# Side-chain changes in a minibinder against an Arf-GAP domain

This site on an Arf-GAP domain-containing protein from Bilateria poses a mixed chemical problem. Hydrophobic side chains lie beside aspartates and exposed loop backbone, so a binder must cover nonpolar surface without stranding polar groups.

Target sequence: MAASAKRKQEEKHLKLLREMSSLPPNRKCFDCDQRGPTYTDMTVGSFVCTSCSGILRGLNPPHRVKSISMTTFTQQEIEFLQKHGNEVSINYRIPSDKHF

Starting 93-residue minibinder: PSLREKIIVHLPMLRMLLKRLERIKDEEIKKIVFKSAKETIKEALKLRKKQIGNDDDEEYKKEEEFYVEELNKAYHSNNLEEFLEEFEKLLKQ

Structure prediction before any mutation:
């Protein structure tokens, strides 16, 4: 793969990520409502602040968190965030009494 | 950090996870969050066992099973806040 093609894909993904970050539900931390999330929780597809990202990283197993500005995202990761985000209610509903 | 401090940090972790269980509607994602909550409970109990000097592994395993089952019951009966309050009392003893 030519370096130019890889760079263009990364620029496209960064643009999409910035667009997602600007959507109203994603402008506040999923867990604490602090404005301006700085991380994604890639385990569940949410946008979170630095403090909450630290809590998530301490879980066992750790949730996988990625800095919005400091890391690159794959096409699959971008698609996962597009499907979920902080407005996770767009998925189907299943009875809550099912097995946990 | 002290052993007590290591135990107590599990409360904000659990509080976050239980709040997520109430907000998330995707069933596959809820399963992931529920598993994380179970592991958080197990880790806190393991550290508490070490703190109080209990070396009875069978008693610990029964305690672990008890609280995991209580979490499951609380989730399905919409009593997660009550579960968290009781677990907090346990960890802060």
């Amino acid at each position: 793969m030519a370096a130019s093609a890889k760079r263009k894909q990364e620029e496209k993904h960064l643009k999409l990520l910035r667009e997602m970050s600007s959507l109203p539900p994603n402008r506040k931390c999923f867990d604490c409502d602090q404005r301006g999330p700085t991380y994604t929780d890639m385990t569940v597809g949410s946008f979170v602040c630095t403090s909450c990202s630290g809590i998530l990283r301490g879980l066992n197993p750790p949730h996988r968190v990625k800095s919005i500005s400091m890391t690159t995202f794959t096409q699959q990761e971008i698609e996962f965030l597009q499907k979920h985000g902080n407005e996770v209610s767009i998925n189907y509903r299943i009875p809550s009494d099912k097995h946990f | 950090p002290s052993l007590r401090e290591k135990i107590i940090v599990h409360l904000p972790m659990l509080r976050m996870l239980l709040k997520r269980l109430e907000r998330i509607k995707d069933e596959e994602i809820k399963k992931i969050v529920f598993k994380s909550a179970k592991e958080t409970i197990k880790e806190a109990l393991k550290l508490r066992k070490k703190q109080i000097g209990n070396d009875d592994d069978e008693e610990y395993k029964k305690e672990e099973e008890f609280y995991v089952e209580e979490l499951n019951k609380a989730y399905h009966s919409n009593n997660l806040e009550e579960f968290l309050e009781e677990f907090e009392k346990l960890l802060k003893q």

Every structure and outcome here comes from computation, not experiment.

Initially, binder helix 1 lays M13, M16 and L17 across the target patch around I55, L56 and L59, while its R20 pairs with target D31 and D41. Helix 2 meets the target's loops at V44, N60 and H63. Each step changes the binder and is judged against the parent sequence, the best design so far.

## Step 1: R23->K and E43->M

Taken together, these changes appear to favor predicted binding. Binder K23, like the arginine, rests against target F30 and hydrogen-bonds to its backbone. Binder M43 gives up the glutamate's hydrogen bond to target N60 and finds no lasting partner. The contacts do not explain the gain. Both changes are kept.

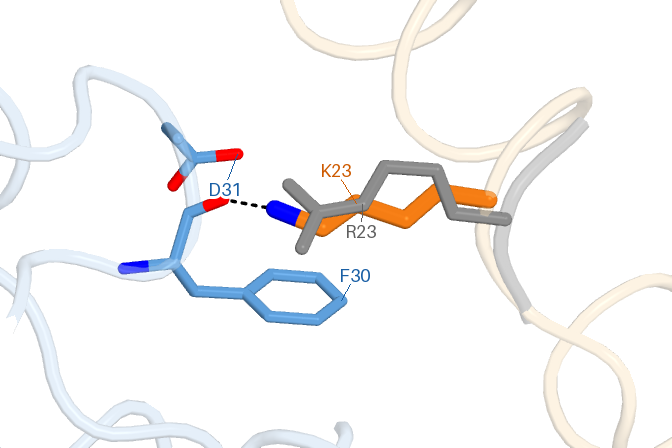
R23->K beside target F30 and D31, with the old side chain gray, the new one orange and target residues blue. Throughout, dashed lines are the polar contacts of just the one model drawn; the text goes by what most predictions agree on, which may be fewer bonds.

## Step 2: P12->V and L17->Y

Against the parent sequence, this variant is predicted to bind far more weakly. In helix 1, P12 grazes target I55 and L17 rests on target L59, but the variant has no reliable placement. Tyrosine may be too bulky there, though its effect is not isolated. The pair is dropped.

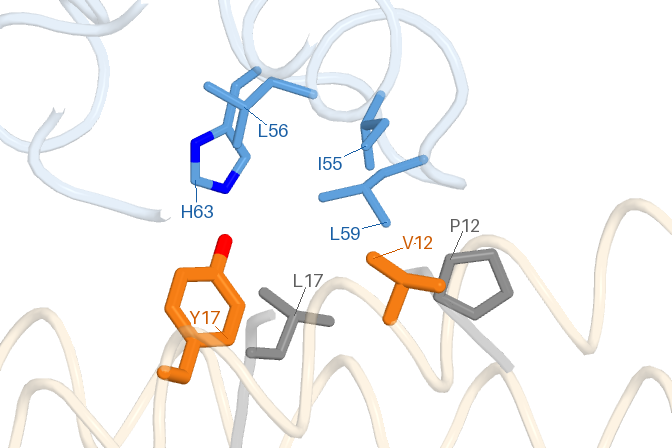
L17->Y and P12->V with target I55, L56, L59 and H63.

## Step 3: M16->Y and I29->W

For this pair, the computed verdict is strongly unfavorable. Binder M16 nestles among target D31, C52, I55 and L56, while binder I29 meets target V44 and H84. Large rings may crowd either spot, but the variant's position is too uncertain to tell. Neither is kept.

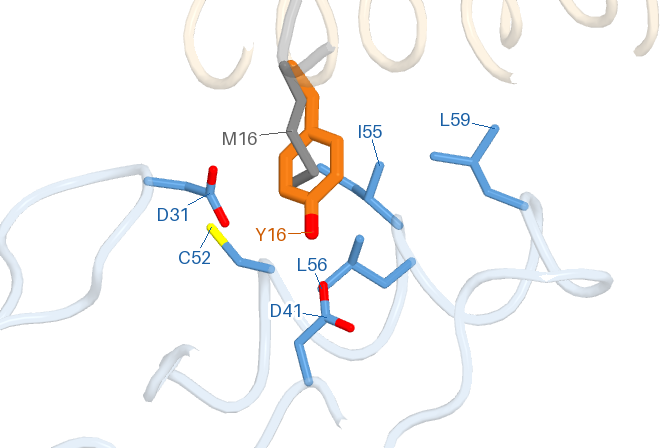
M16->Y overlaid on the parent pose, with target D31, D41, C52, I55, L56 and L59.

## Step 4: S36->N and L84->K

These changes give a better predicted binder. In helix 2, N36 keeps serine's hydrogen bond to target H63, adds bonds to the backbone of target N60 and P61, and touches target L59. Binder I32, K35 and E39 also settle against target T43, P61 and N60, respectively.

The longer amide, both donor and acceptor, plausibly suits this loop. Binder position 84, in helix 4, makes no lasting contact before or after, though a contribution cannot be excluded. Both changes carry forward.

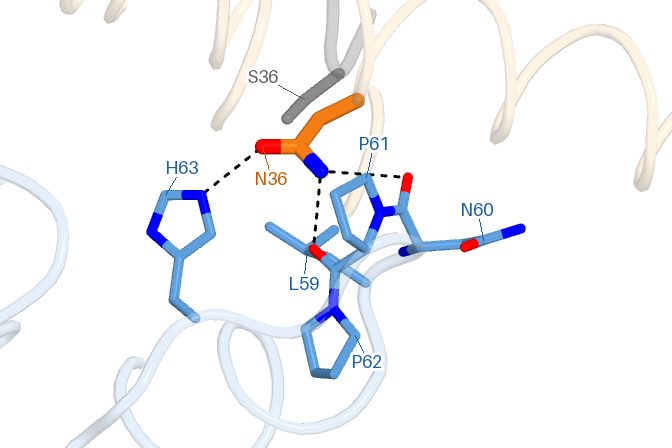
S36->N with target L59, N60, P61, P62 and H63.

## Step 5: P12->I and I29->L

As a pair, these appear to favor binding in the prediction. Binder I12 sits against target I55, which proline only brushes. Binder L29 reaches target V44 and H84, whereas I29 in this parent sequence meets only V44. Binder R20 also regains contact with target L56. Fuller nonpolar packing may explain the gain, and both changes are kept.

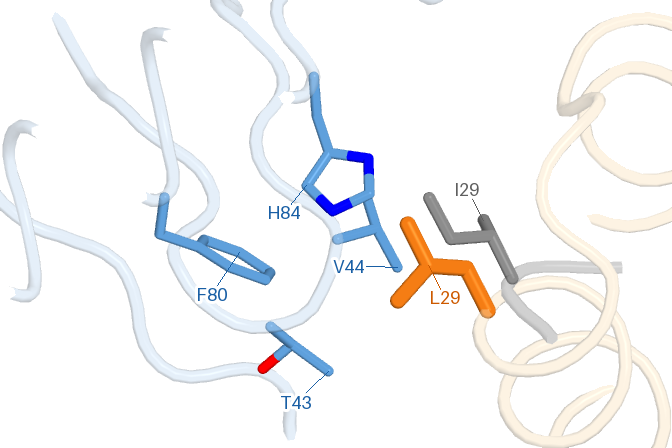
I29->L with target T43, V44, F80 and H84.

## Step 6: M16->L and K19->E

This variant is expected to bind much more weakly than the parent sequence and is discarded. No dependable complex emerges. Branched leucine may fit poorly where methionine meets target C52, I55 and L56. Glutamate replaces a lysine that hydrogen-bonds to the backbone of target D31, and may be repelled by that acidic loop.

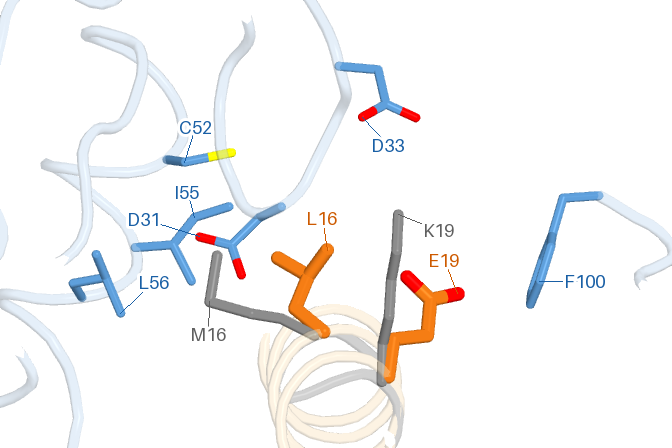
M16->L and K19->E overlaid on the parent pose, with target D31, D33, C52, I55, L56 and F100.

## Step 7: R20->H and L29->A

Here the predicted verdict is strongly unfavorable. Binder H20 touches target F30 and hydrogen-bonds to D31, but loses arginine's salt bridges and its contacts with target S46 and L56. Binder A29 keeps target V44 but loses H84, and binder M16 leaves target C52. The combined losses may account for the drop. The parent sequence stands.

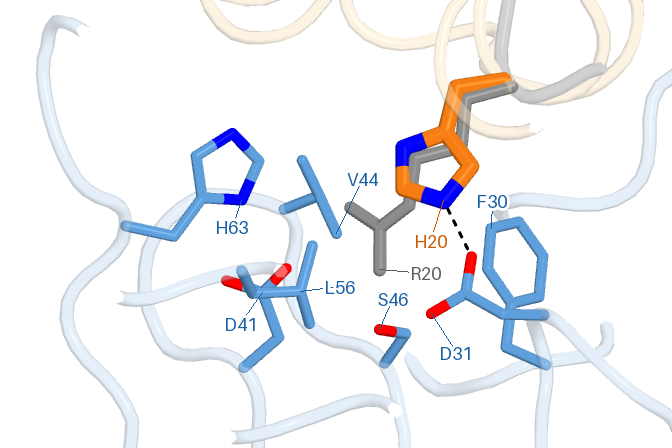
R20->H with target F30, D31, D41, V44, S46, L56 and H63.

## Step 8: M16->W and L17->W

The two tryptophans make a far worse predicted binder and are rejected. The original helix 1 side chains cover the target's hydrophobic patch from C52 to L59. The variant cannot be placed with confidence, suggesting that the patch lacks room for these rigid rings.

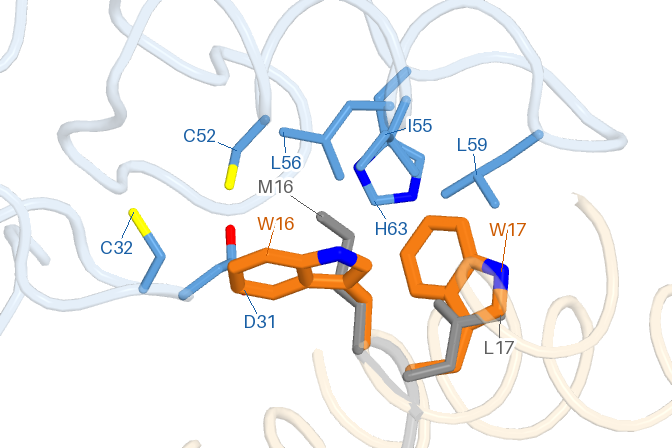
M16->W and L17->W overlaid on the parent pose, with target D31, C32, C52, I55, L56, L59 and H63.

## Step 9: K19->R and E39->N

Together, these appear neutral for predicted binding. Binder R19 keeps the backbone hydrogen bond to target D31 and adds a salt bridge to target D33. Binder N39 stays against target N60 and adds a bond to its backbone. The cost of shedding water may offset these additions. Neither change is kept.

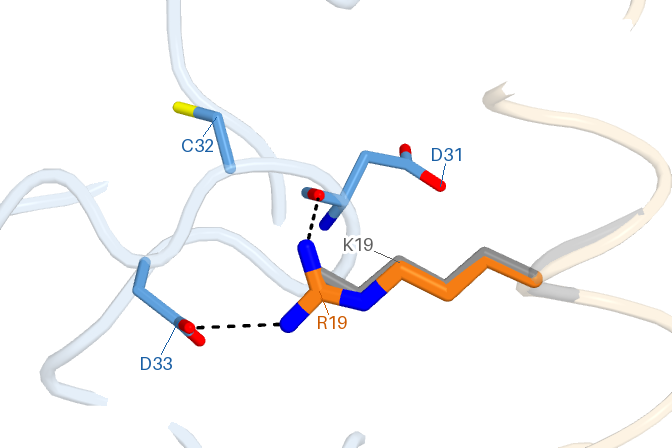
K19->R with target D31, C32 and D33.

## Step 10: L17->F and T40->M

Relative to the parent sequence, modelled binding is far weaker, and the pair is dropped. Binder L17 leans on target L59, which T40 in helix 2 only skims. Enlarging both may overfill that space, although the variant offers no trustworthy geometry to confirm it.

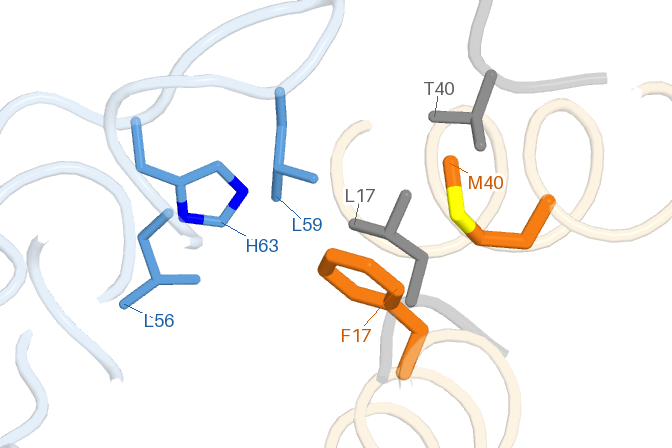
L17->F and T40->M with target L56, L59 and H63.

## Step 11: M16->A and R20->Y

The computed verdict on these changes is heavily unfavorable, and neither is retained. The binding arrangement becomes uncertain. Alanine probably cannot span methionine's patch around target I55, and tyrosine lacks the charge that pairs arginine with target D31 and D41.

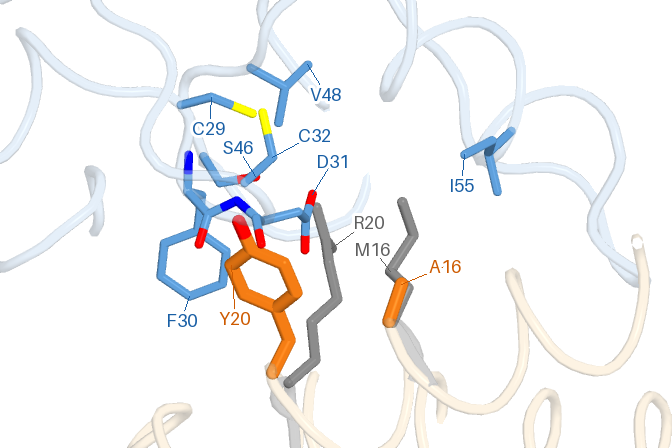
R20->Y and M16->A overlaid on the parent pose, with target C29, F30, D31, C32, S46, V48 and I55.

## Step 12: I24->F and D26->A

This pair yields a much worse predicted binder and is set aside. In the binder loop after helix 1, I24 touches target F30 and D26 touches target H84. The variant finds no convincing placement. Either change might disturb those contacts or the turn between the helices.

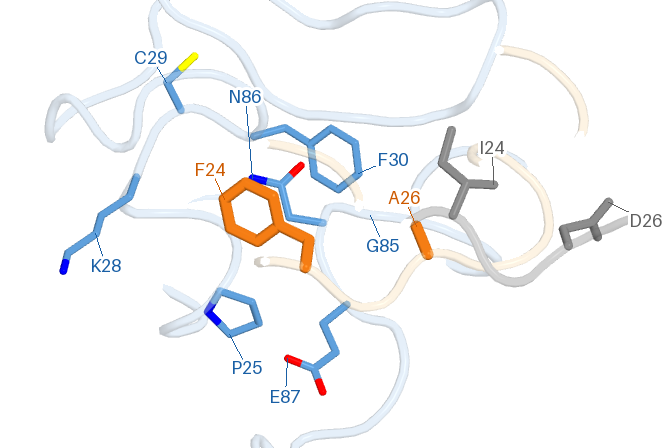
I24->F and D26->A overlaid on the parent pose, with target P25, K28, C29, F30, G85, N86 and E87.

## Step 13: I32->T and K35->N

In combination, these appear to leave predicted binding about the same. In helix 2, I32 rests on target T43 and K35 on target P61. The smaller T32 only brushes target T43 and H63, as N35 does target N60 and P61, so the original packing seems dispensable. The parent sequence stays.

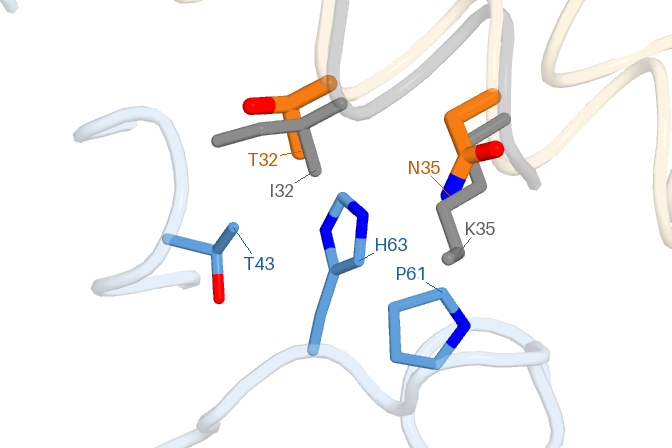
I32->T and K35->N with target T43, P61 and H63.

## Step 14: K19->R and R20->Q

This variant and the parent sequence are predicted to bind about equally. Binder Q20 loses arginine's salt bridges and wider network, touching and hydrogen-bonding only to target D31. Binder R19 again adds a salt bridge to target D33, which may compensate. Neither change carries forward.

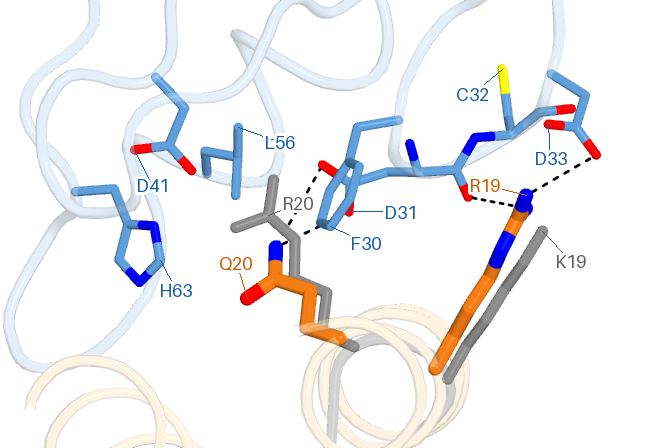
R20->Q and K19->R with target F30, D31, C32, D33, D41, L56 and H63.

## Step 15: M16->K and L29->E

For these changes, the modelled verdict is sharply unfavorable. Charges replace nonpolar side chains facing target I55 and L56 at one spot and V44 and H84 at the other. Burying them is probably costly, and no reliable complex results. Both are rejected.

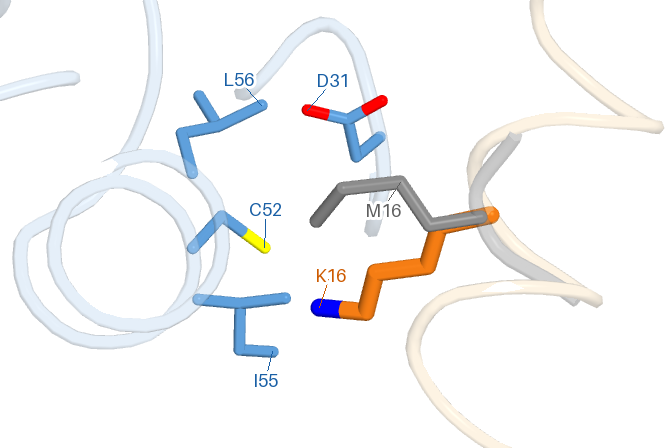
M16->K overlaid on the parent pose, with target D31, C52, I55 and L56.

## Step 16: L29->T and I32->Y

The result is a worse predicted binder, which is not kept. Binder Y32 extends beyond target T43 to P61, P62 and H63, hydrogen-bonding to the P62 backbone. Binder T29 holds target V44 but loses H84. Giving up leucine may outweigh the added contacts, or tyrosine may carry its own cost.

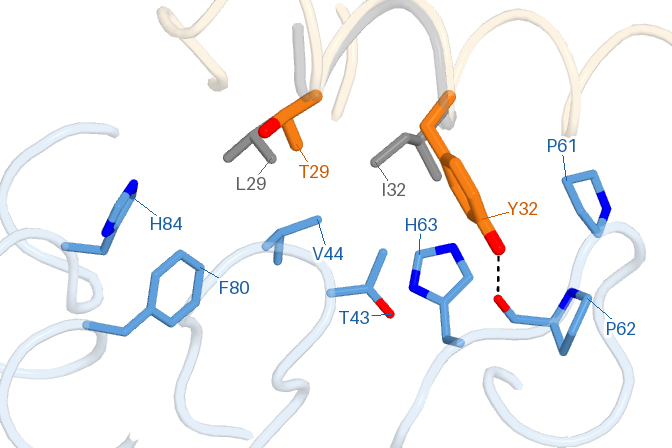
I32->Y and L29->T with target T43, V44, P61, P62, H63, F80 and H84.

## Step 17: M16->L and R20->E

Jointly, these appear to disfavor predicted binding strongly, and both are dropped. The variant's placement is unresolved. Glutamate likely repels target D31 and D41, arginine's former partners, while leucine may again miss methionine's fit around target I55.

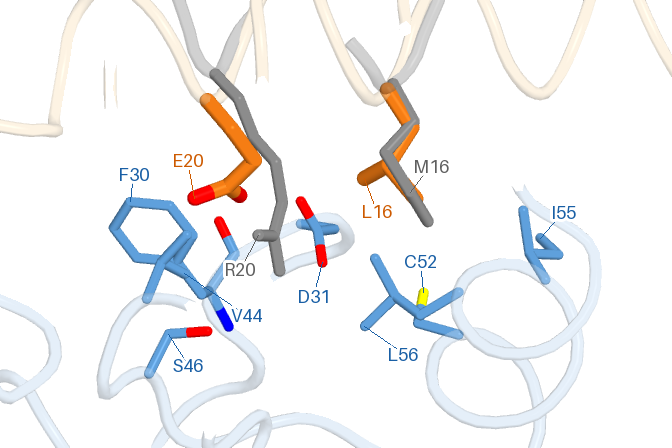
R20->E and M16->L overlaid on the parent pose, with target F30, D31, V44, S46, C52, I55 and L56.

## The resulting design

The best design, from step 5, combines P12->I, R23->K, I29->L, S36->N, E43->M and L84->K. It is predicted to bind far better than the start, with a confidently modelled interface.

Final sequence: PSLREKIIVHLIMLRMLLKRLEKIKDEELKKIVFKNAKETIKMALKLRKKQIGNDDDEEYKKEEEFYVEELNKAYHSNNLEEFKEEFEKLLKQ

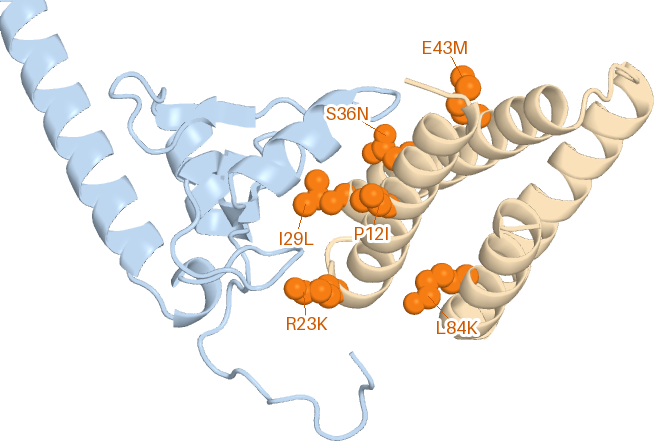
The final complex, with the target pale blue, the binder pale orange and side chains that differ from the start as orange spheres.

## What this target wants

The predictions favor aliphatic side chains on the target's hydrophobic patch: binder I12, M13, M16 and L17. Every variant replacing M16 or L17 fares far worse, although each carries a second change. They also favor leucine at binder position 29, against target V44 and H84, and an amide at binder position 36, beside the target's N60 to H63 loop.

Near the target's aspartates, binder positions 19 and 20 do best as hydrogen-bond donors with at least one positive charge between them. Binder positions 32, 35 and 39 tolerate smaller polar residues. On the evidence of paired changes, a binder should avoid aromatics at 16 and 17, acids at 19 and 20, small, polar or very bulky residues at 29, and replacing its loop residues I24 and D26 together.